A minibinder against L-carnitine dehydrogenase

A tyrosine projecting from a helix marks the binding site on the target, L-carnitine dehydrogenase from Alphaproteobacteria. The site combines nonpolar and acidic helical residues with the edge of a β-strand. All structures and binding outcomes described here come from computational prediction, and none is an experimental measurement.

Target sequence: MTPDTPDTLEPHQETALPDWVDYNGHMNVAYYVMVFDHGTDKLFDHIGLGKDYREQTGQSVFVVESHVTYEHEVHAGDGLRVTSLILGHDDKRLHVFHHMHRTENNALAATNELMFLHVDLAARRSATFPEDAVRRIEALTKAQSALPPPQAGRAIGLKAKGSATG

Starting binder, 79 residues: GSYTVKMIVEYIEVAGKKYTVYSLLMIDKEDPKDVDVRVLFIDENGKVHMKSKNVYNKTLDELWEIAEELKSEIEEELS

The predicted pose of the binder on its target:
């Protein structure tokens, strides 16, 4: 492995469980969000803002806004793959876009666009990301720069005014 | 349909067992007054305990109160 070249984030994978489907055999919409959150956990472990970080520092990230689109039904036993793209960040916020594909046919099952806010839990206020996390966020963003950006639109935080600064 | 989803993730211990808890406000994008409030408790083995309630024309504070009520109901069942 070359020194100082960050690895890309490996996708999160899991199988839809029988308990996740309704009477029609379709995965309930809440489980799509849960599977996306498992992808978020993997992303946050990669950038040093995961569960251990929260336990050690009392700081965490909260979802400020999330948009989910549902493109294809998911059935029990389906393989799911979540890929996670960083769309941007500032000193306290992280903008993420997840895709969920079915592994069997690579069909897009759903998307999840999120805005996270970094928070000091004891003070109940936003806090700047630690420098180590910023470095990892920037490294992953650079590693993903060849990927086409998703069409996030105006759903979350990246209003036309905000986009004009990019 | 599409949703705006607001989510809180917590790590809770009930009766000596650890759970990951998701509280979700699933807000319909075409009619944002239409909200499905859901709470999931997922144990270390992946078993899920869930409650939900579809509500209309509630404030954000009221929606989170409903989520807290659902969470408390599940906690009581797991006690």
């Amino acid at each position: 492995m070359t020194p100082d070249t960050p690895d890309t984030l490996e996708p999160h994978q899991e199988t839809a469980l029988p308990d996740w489907v309704d009477y029609n055999g379709h995965m309930n919409v809440a489980y799509y969000v849960m599977v996306f959150d498992h992808g978020t956990d993997k992303l946050f472990d990669h950038i040093g803002l995961g569960k251990d970080y929260r336990e050690q520092t009392g700081q965490s990230v909260f979802v400020v806004e999330s948009h989910v689109t549902y493109e294809h039904e998911v059935h029990a036993g389906d393989g799911l793959r979540v890929t996670s793209l960083i769309l941007g960040h500032d000193d306290k916020r992280l903008h993420v876009f997840h895709h969920m594909h079915r592994t069997e046919n690579n069909a897009l099952a759903a998307t999840n666009e999120l805005m996270f806010l970094h928070v000091d839990l004891a003070a109940r206020r936003s806090a700047t990301f630690p420098e180590d996390a910023v470095r990892r966020i920037e490294a992953l963003t650079k590693a993903q720069s060849a990927l086409p950006p998703p069409q996030a639109g105006r759903a979350i935080g990246l209003k036309a005014k905000g986009s004009a600064t990019g | 349909g599409s949703y705006t989803v607001k989510m809180i993730v917590e790590y809770i211990e009930v009766a000596g067992k650890k759970y990951t808890v998701y509280s979700l406000l699933m807000i319909d994008k075409e009619d944002p007054k239409d909200v499905d409030v859901r709470v999931l408790f997922i144990d270390e083995n992946g078993k899920v305990h869930m409650k939900s309630k579809n509500v209309y024309n509630k404030t954000l504070d009221e929606l989170w109160e409903i989520a807290e009520e659902l969470k408390s109901e599940i906690e009581e069942e797991l006690s």

In the starting design, the binder's first strand pairs with the target strand through backbone hydrogen bonds, from binder Y3 to target V68 and from binder V5 to target S66. The other strands cover the target from N28 to D37, including the tyrosine, Y31. Each mutant is made from and compared with the reference, the best design so far, which is initially the starting design. All mutations are in the binder.

Mutant 1. R38F, in the third strand, is computed to be strongly favorable. The arginine hydrogen bonds to target N28, whereas the phenylalanine lies against target N28, V29 and A30. Covering this largely nonpolar patch with a ring is probably worth more than the lost bond. Elsewhere, binder G1 and S2 gain hydrogen bonds to target Y70 and T69, respectively, and binder M26 reaches target V33. This mutant becomes the reference.

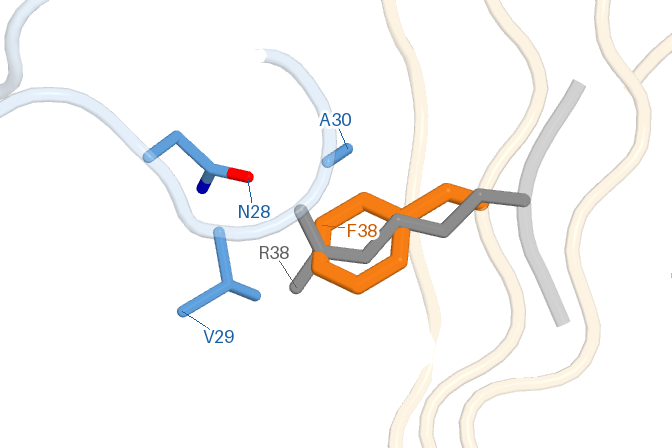
R38F, with the old side chain in gray, the new one in orange, and target N28, V29 and A30 in blue. Here and below, any dashes link polar atoms that lie close in one sampled model; the text counts only contacts that most of the models share.

Mutant 2. K29E, in a loop, leaves the prediction essentially unchanged. The lysine rests against target H67 and hydrogen bonds to it, while glutamate keeps only a hydrogen bond. Histidine can donate or accept such bonds, which may explain why the charge reversal is tolerated. The reference keeps K29.

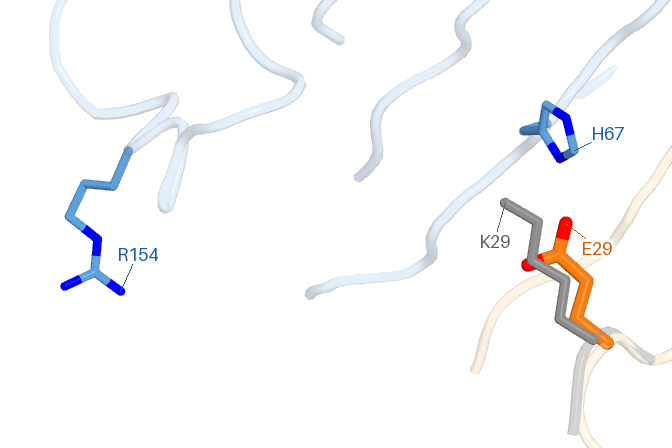
K29E beside target H67 and R154.

Mutant 3. K29R comes out level with the reference in the prediction and is not retained. Arginine preserves the positive charge but only grazes target H67, losing the lysine's hydrogen bond. This suggests that the loop's contact with the histidine contributes little.

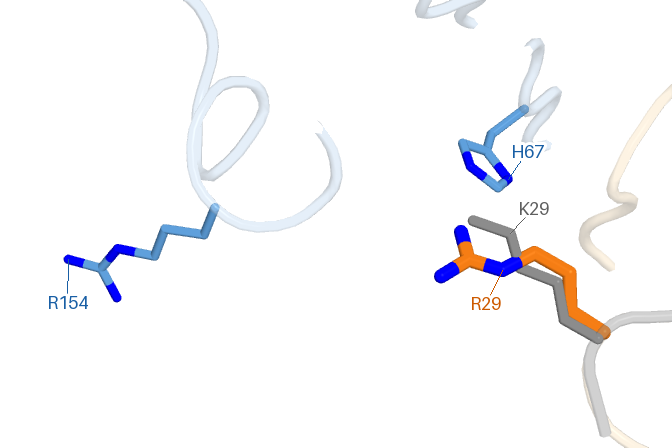
K29R beside target H67 and R154.

Mutant 4. V48L, in the fourth strand, is expected to reduce affinity. Valine contacts target Y31, and the longer leucine also reaches target W20 and M34. The added contacts do not explain the loss, although leucine may fit the space less comfortably or suit the strand less well than β-branched valine. The reference keeps V48.

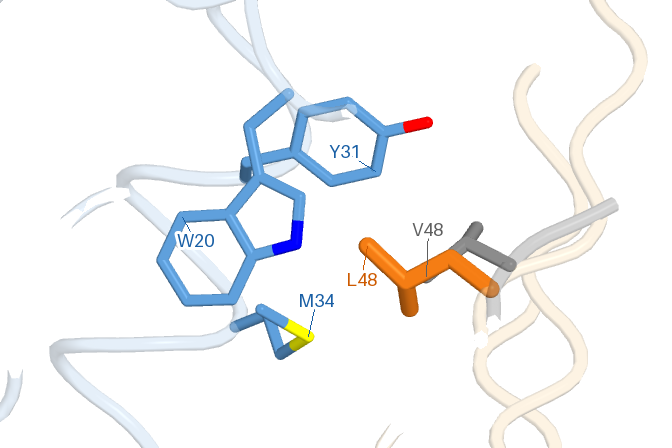
V48L with target W20, Y31 and M34.

Mutant 5. Y22N, in the second strand, comes out far behind in the prediction. Tyrosine lies across target M34 and D37 and hydrogen bonds to the aspartate, while the short asparagine scarcely reaches M34. Hydrogen bonds from binder S2 to target T69 and binder K29 to target H67 also disappear. New contacts of binder M7 with target D37 and binder L40 with target M34 apparently cannot replace the ring and its hydroxyl, and Y22 stays.

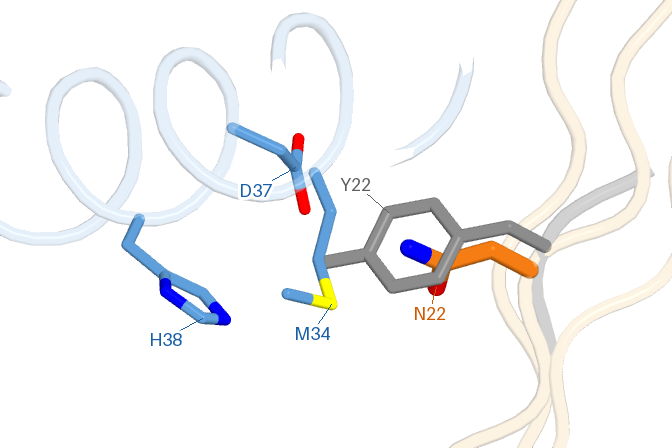
Y22N with target M34, D37 and H38.

Mutant 6. K47R, in the fourth strand, is computed to be neutral and is not carried forward. Lysine only brushes target D19, and arginine makes no persistent contact with the target. The position seems too peripheral for this exchange of basic side chains to matter.

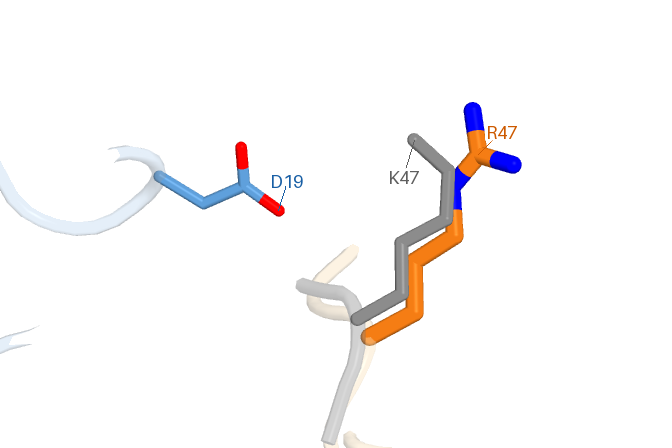
K47R near target D19.

Mutant 7. L24F, in the second strand, is computed to be strongly unfavorable. Both side chains contact target A30 and V33, but their neighbors shift: binder V5 trades its packing against target V33 for S66, and binder F38 loses target N28. The rigid ring is probably too bulky for this space and disturbs the surrounding fit. Leucine is retained.

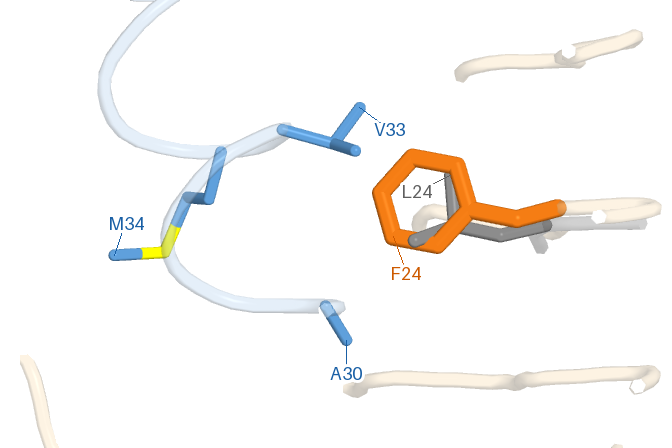
L24F with target A30, V33 and M34.

Mutant 8. L24M is expected to leave affinity about the same. Methionine preserves the leucine's contacts with target A30 and V33 and adds M34, while binder M7 gains target V33 and D37. A flexible chain of roughly leucine's volume appears to fit where the ring does not, but the extra contacts bring no clear benefit, and the reference stands.

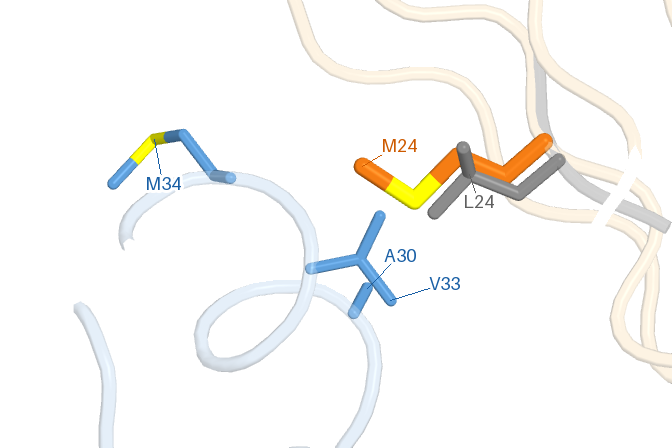
L24M with target A30, V33 and M34.

Mutant 9. With V5R, in the first strand, the binder comes out far behind in the prediction. Valine sits against target V33 and V68 while its backbone pairs with target S66. The mutant cannot be placed reliably on the target, so its contacts are unknown. A long, charged side chain in this nonpolar space plausibly disrupts the strand pairing. The reference keeps V5.

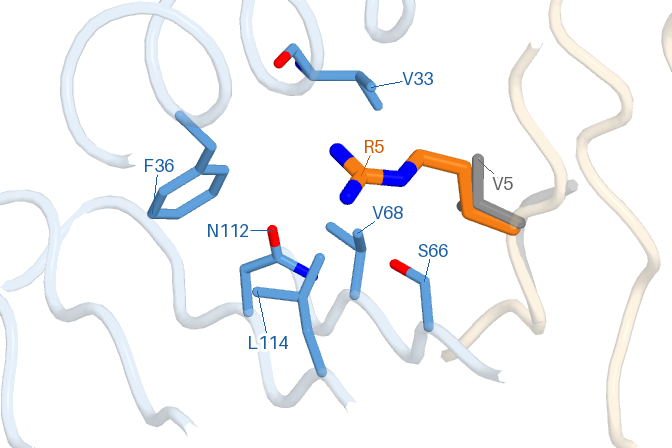
V5R laid onto the reference's pose, with target V33, F36, S66, V68, N112 and L114.

Mutant 10. F38E is expected to reduce affinity sharply and is not retained. Where phenylalanine spans target N28, V29 and A30, glutamate contacts only A30. The likely costs are the uncovered surface and a carboxylate placed against a patch that offers it no charged partner.

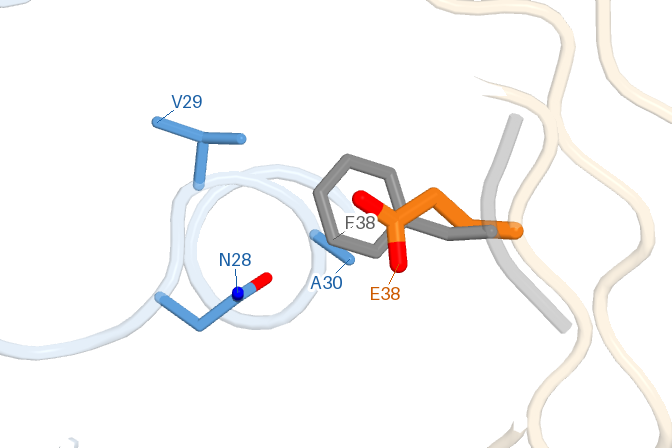
F38E with target N28, V29 and A30.

Mutant 11. V9K, in the first strand, comes out ahead in the prediction. Valine makes only marginal contact with target D37, whereas lysine forms salt bridges with target D37 and D41. These aspartates lie about one helical turn apart, and a long, positively charged side chain appears well suited to reach both. The mutant, carrying R38F and V9K, becomes the reference.

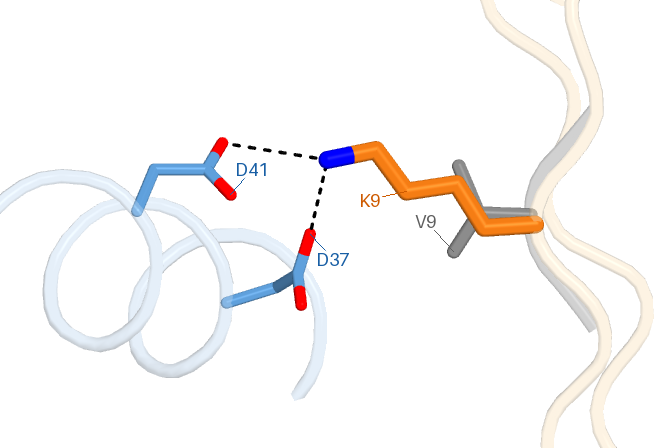
V9K with target D37 and D41.

Mutant 12. F38M is computed to be unfavorable. Methionine keeps the phenylalanine's contacts with target V29 and A30 but loses N28. The penalty is milder than that of glutamate, suggesting that nonpolar character supplies part of the benefit here and the broad ring adds more. F38 stays.

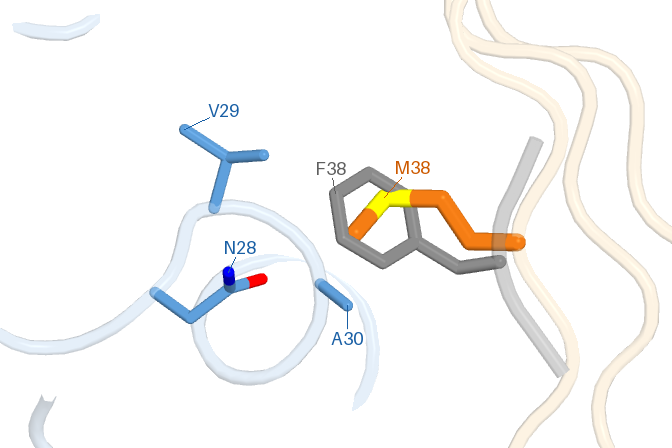
F38M with target N28, V29 and A30.

Mutant 13. K29E, now made in the reference containing K9, again makes no appreciable difference to the prediction. Glutamate hydrogen bonds to target H67 without the lysine's packing, and binder T4 loses both its hydrogen bond and its packing with that histidine. Contacts with target H67 thus seem largely dispensable. The mutation is not adopted.

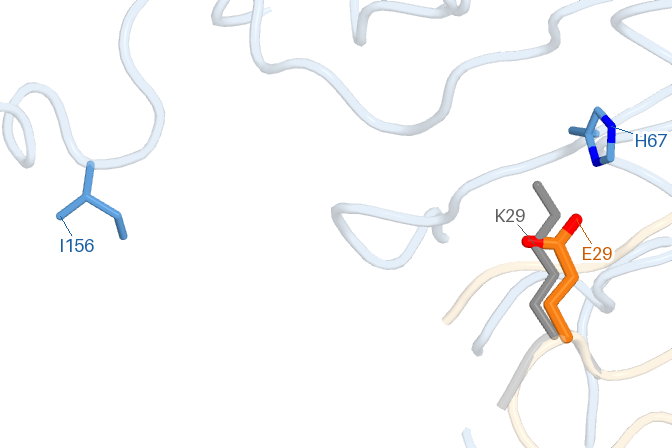
K29E with target H67 and I156.

Mutant 14. G1S, at the start of the first strand, is computed to be neutral, leaving the reference as it is. Glycine and serine make the same backbone hydrogen bond with target Y70, an interaction that needs no side chain.

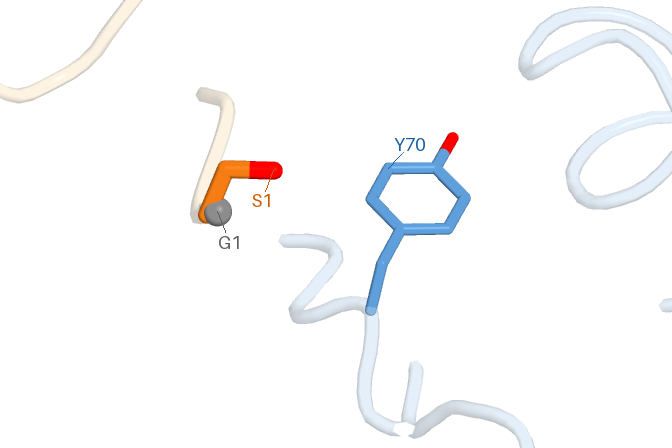
G1S beside target Y70.

Mutant 15. For L40M, in the third strand, no real change in affinity is expected. Leucine contacts target Y31 and M34, and methionine keeps both while adding A30. Either nonpolar chain seems to cover this part of the helix adequately, and L40 remains.

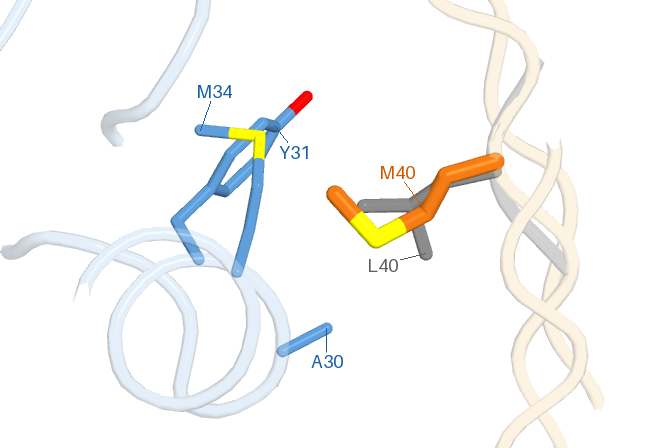
L40M with target A30, Y31 and M34.

Mutant 16. L24G falls far behind the reference in the prediction. Removing the side chain abolishes its contacts with target A30 and V33. Binder F38 also loses target N28 and V29, and binder S2 loses its hydrogen bond to target T69. Glycine probably leaves a cavity and loosens the strand, so too little bulk appears costly here, as does too much. Leucine is kept.

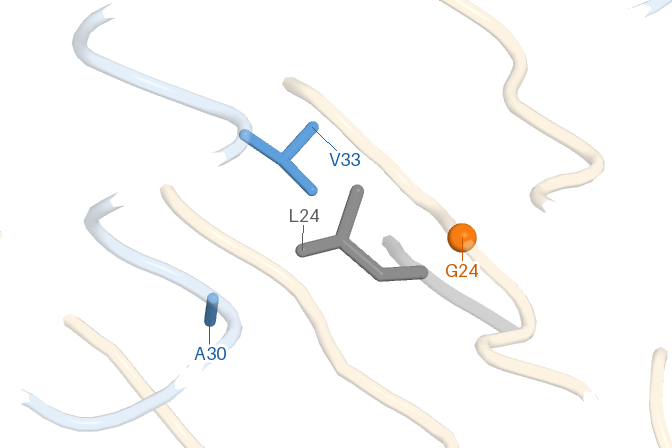
L24G with target A30 and V33.

Mutant 17. G1R comes out even in the prediction and is not carried forward. The backbone hydrogen bond with target Y70 persists, and binder M7 gains a contact with target D37. The arginine side chain adds no contact of its own, consistent with a position that acts through its backbone.

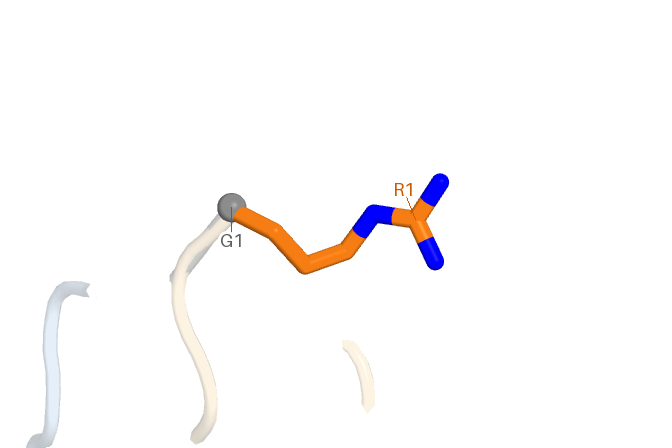
G1R, with no target residue close enough to be drawn.

Mutant 18. M50K, in the fourth strand, has little computed effect, and the reference is unchanged. Both side chains lean against target Y31. The lysine's hydrocarbon stem can presumably stand in for methionine while its charged tip stays in solvent.

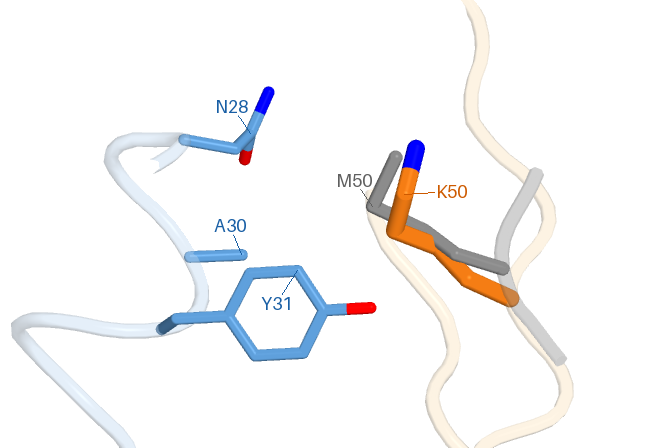
M50K with target N28, A30 and Y31.

The best design overall is mutant 11, which combines R38F and V9K. It comes out far ahead of the starting design in the prediction, and its interface is modelled with confidence.

Final binder: GSYTVKMIKEYIEVAGKKYTVYSLLMIDKEDPKDVDVFVLFIDENGKVHMKSKNVYNKTLDELWEIAEELKSEIEEELS

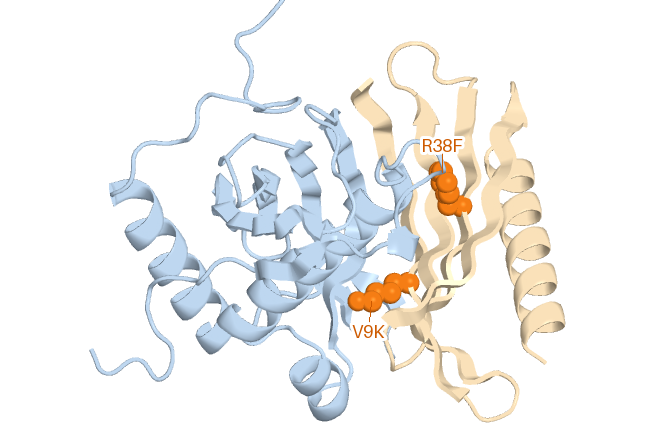
The final complex, with the target in pale blue, the binder in pale orange, and the side chains introduced by R38F and V9K as orange spheres.

Against this target, the predictions favor a binder that pairs with the exposed strand and lays closely fitted side chains over the adjacent helix. The backbones of binder positions 1, 3 and 5 bond to target Y70, V68 and S66, respectively. Position 1 accepts small or large side chains, whereas position 5 favors compact, nonpolar valine over arginine.

Over the helix, the predictions favor an aromatic ring at binder position 38 to cover target N28, V29 and A30, and a tyrosine at binder position 22 to engage target M34 and D37. Binder position 24 does best with a medium-sized nonpolar chain, leucine or methionine, against target A30 and V33. A lysine at binder position 9 complements target D37 and D41. Around target Y31, binder position 48 favors valine over leucine, while positions 40 and 50 tolerate the substitutions tried, as do the more peripheral positions 29 and 47.

The changes to avoid, by these predictions, are a charged side chain at binder position 5 or 38, loss of the ring at 22 or 38, and either a bulky ring or no side chain at 24. Additional contacts alone do not reliably enhance predicted affinity, and the gains come where a side chain's shape and charge match the target surface it faces.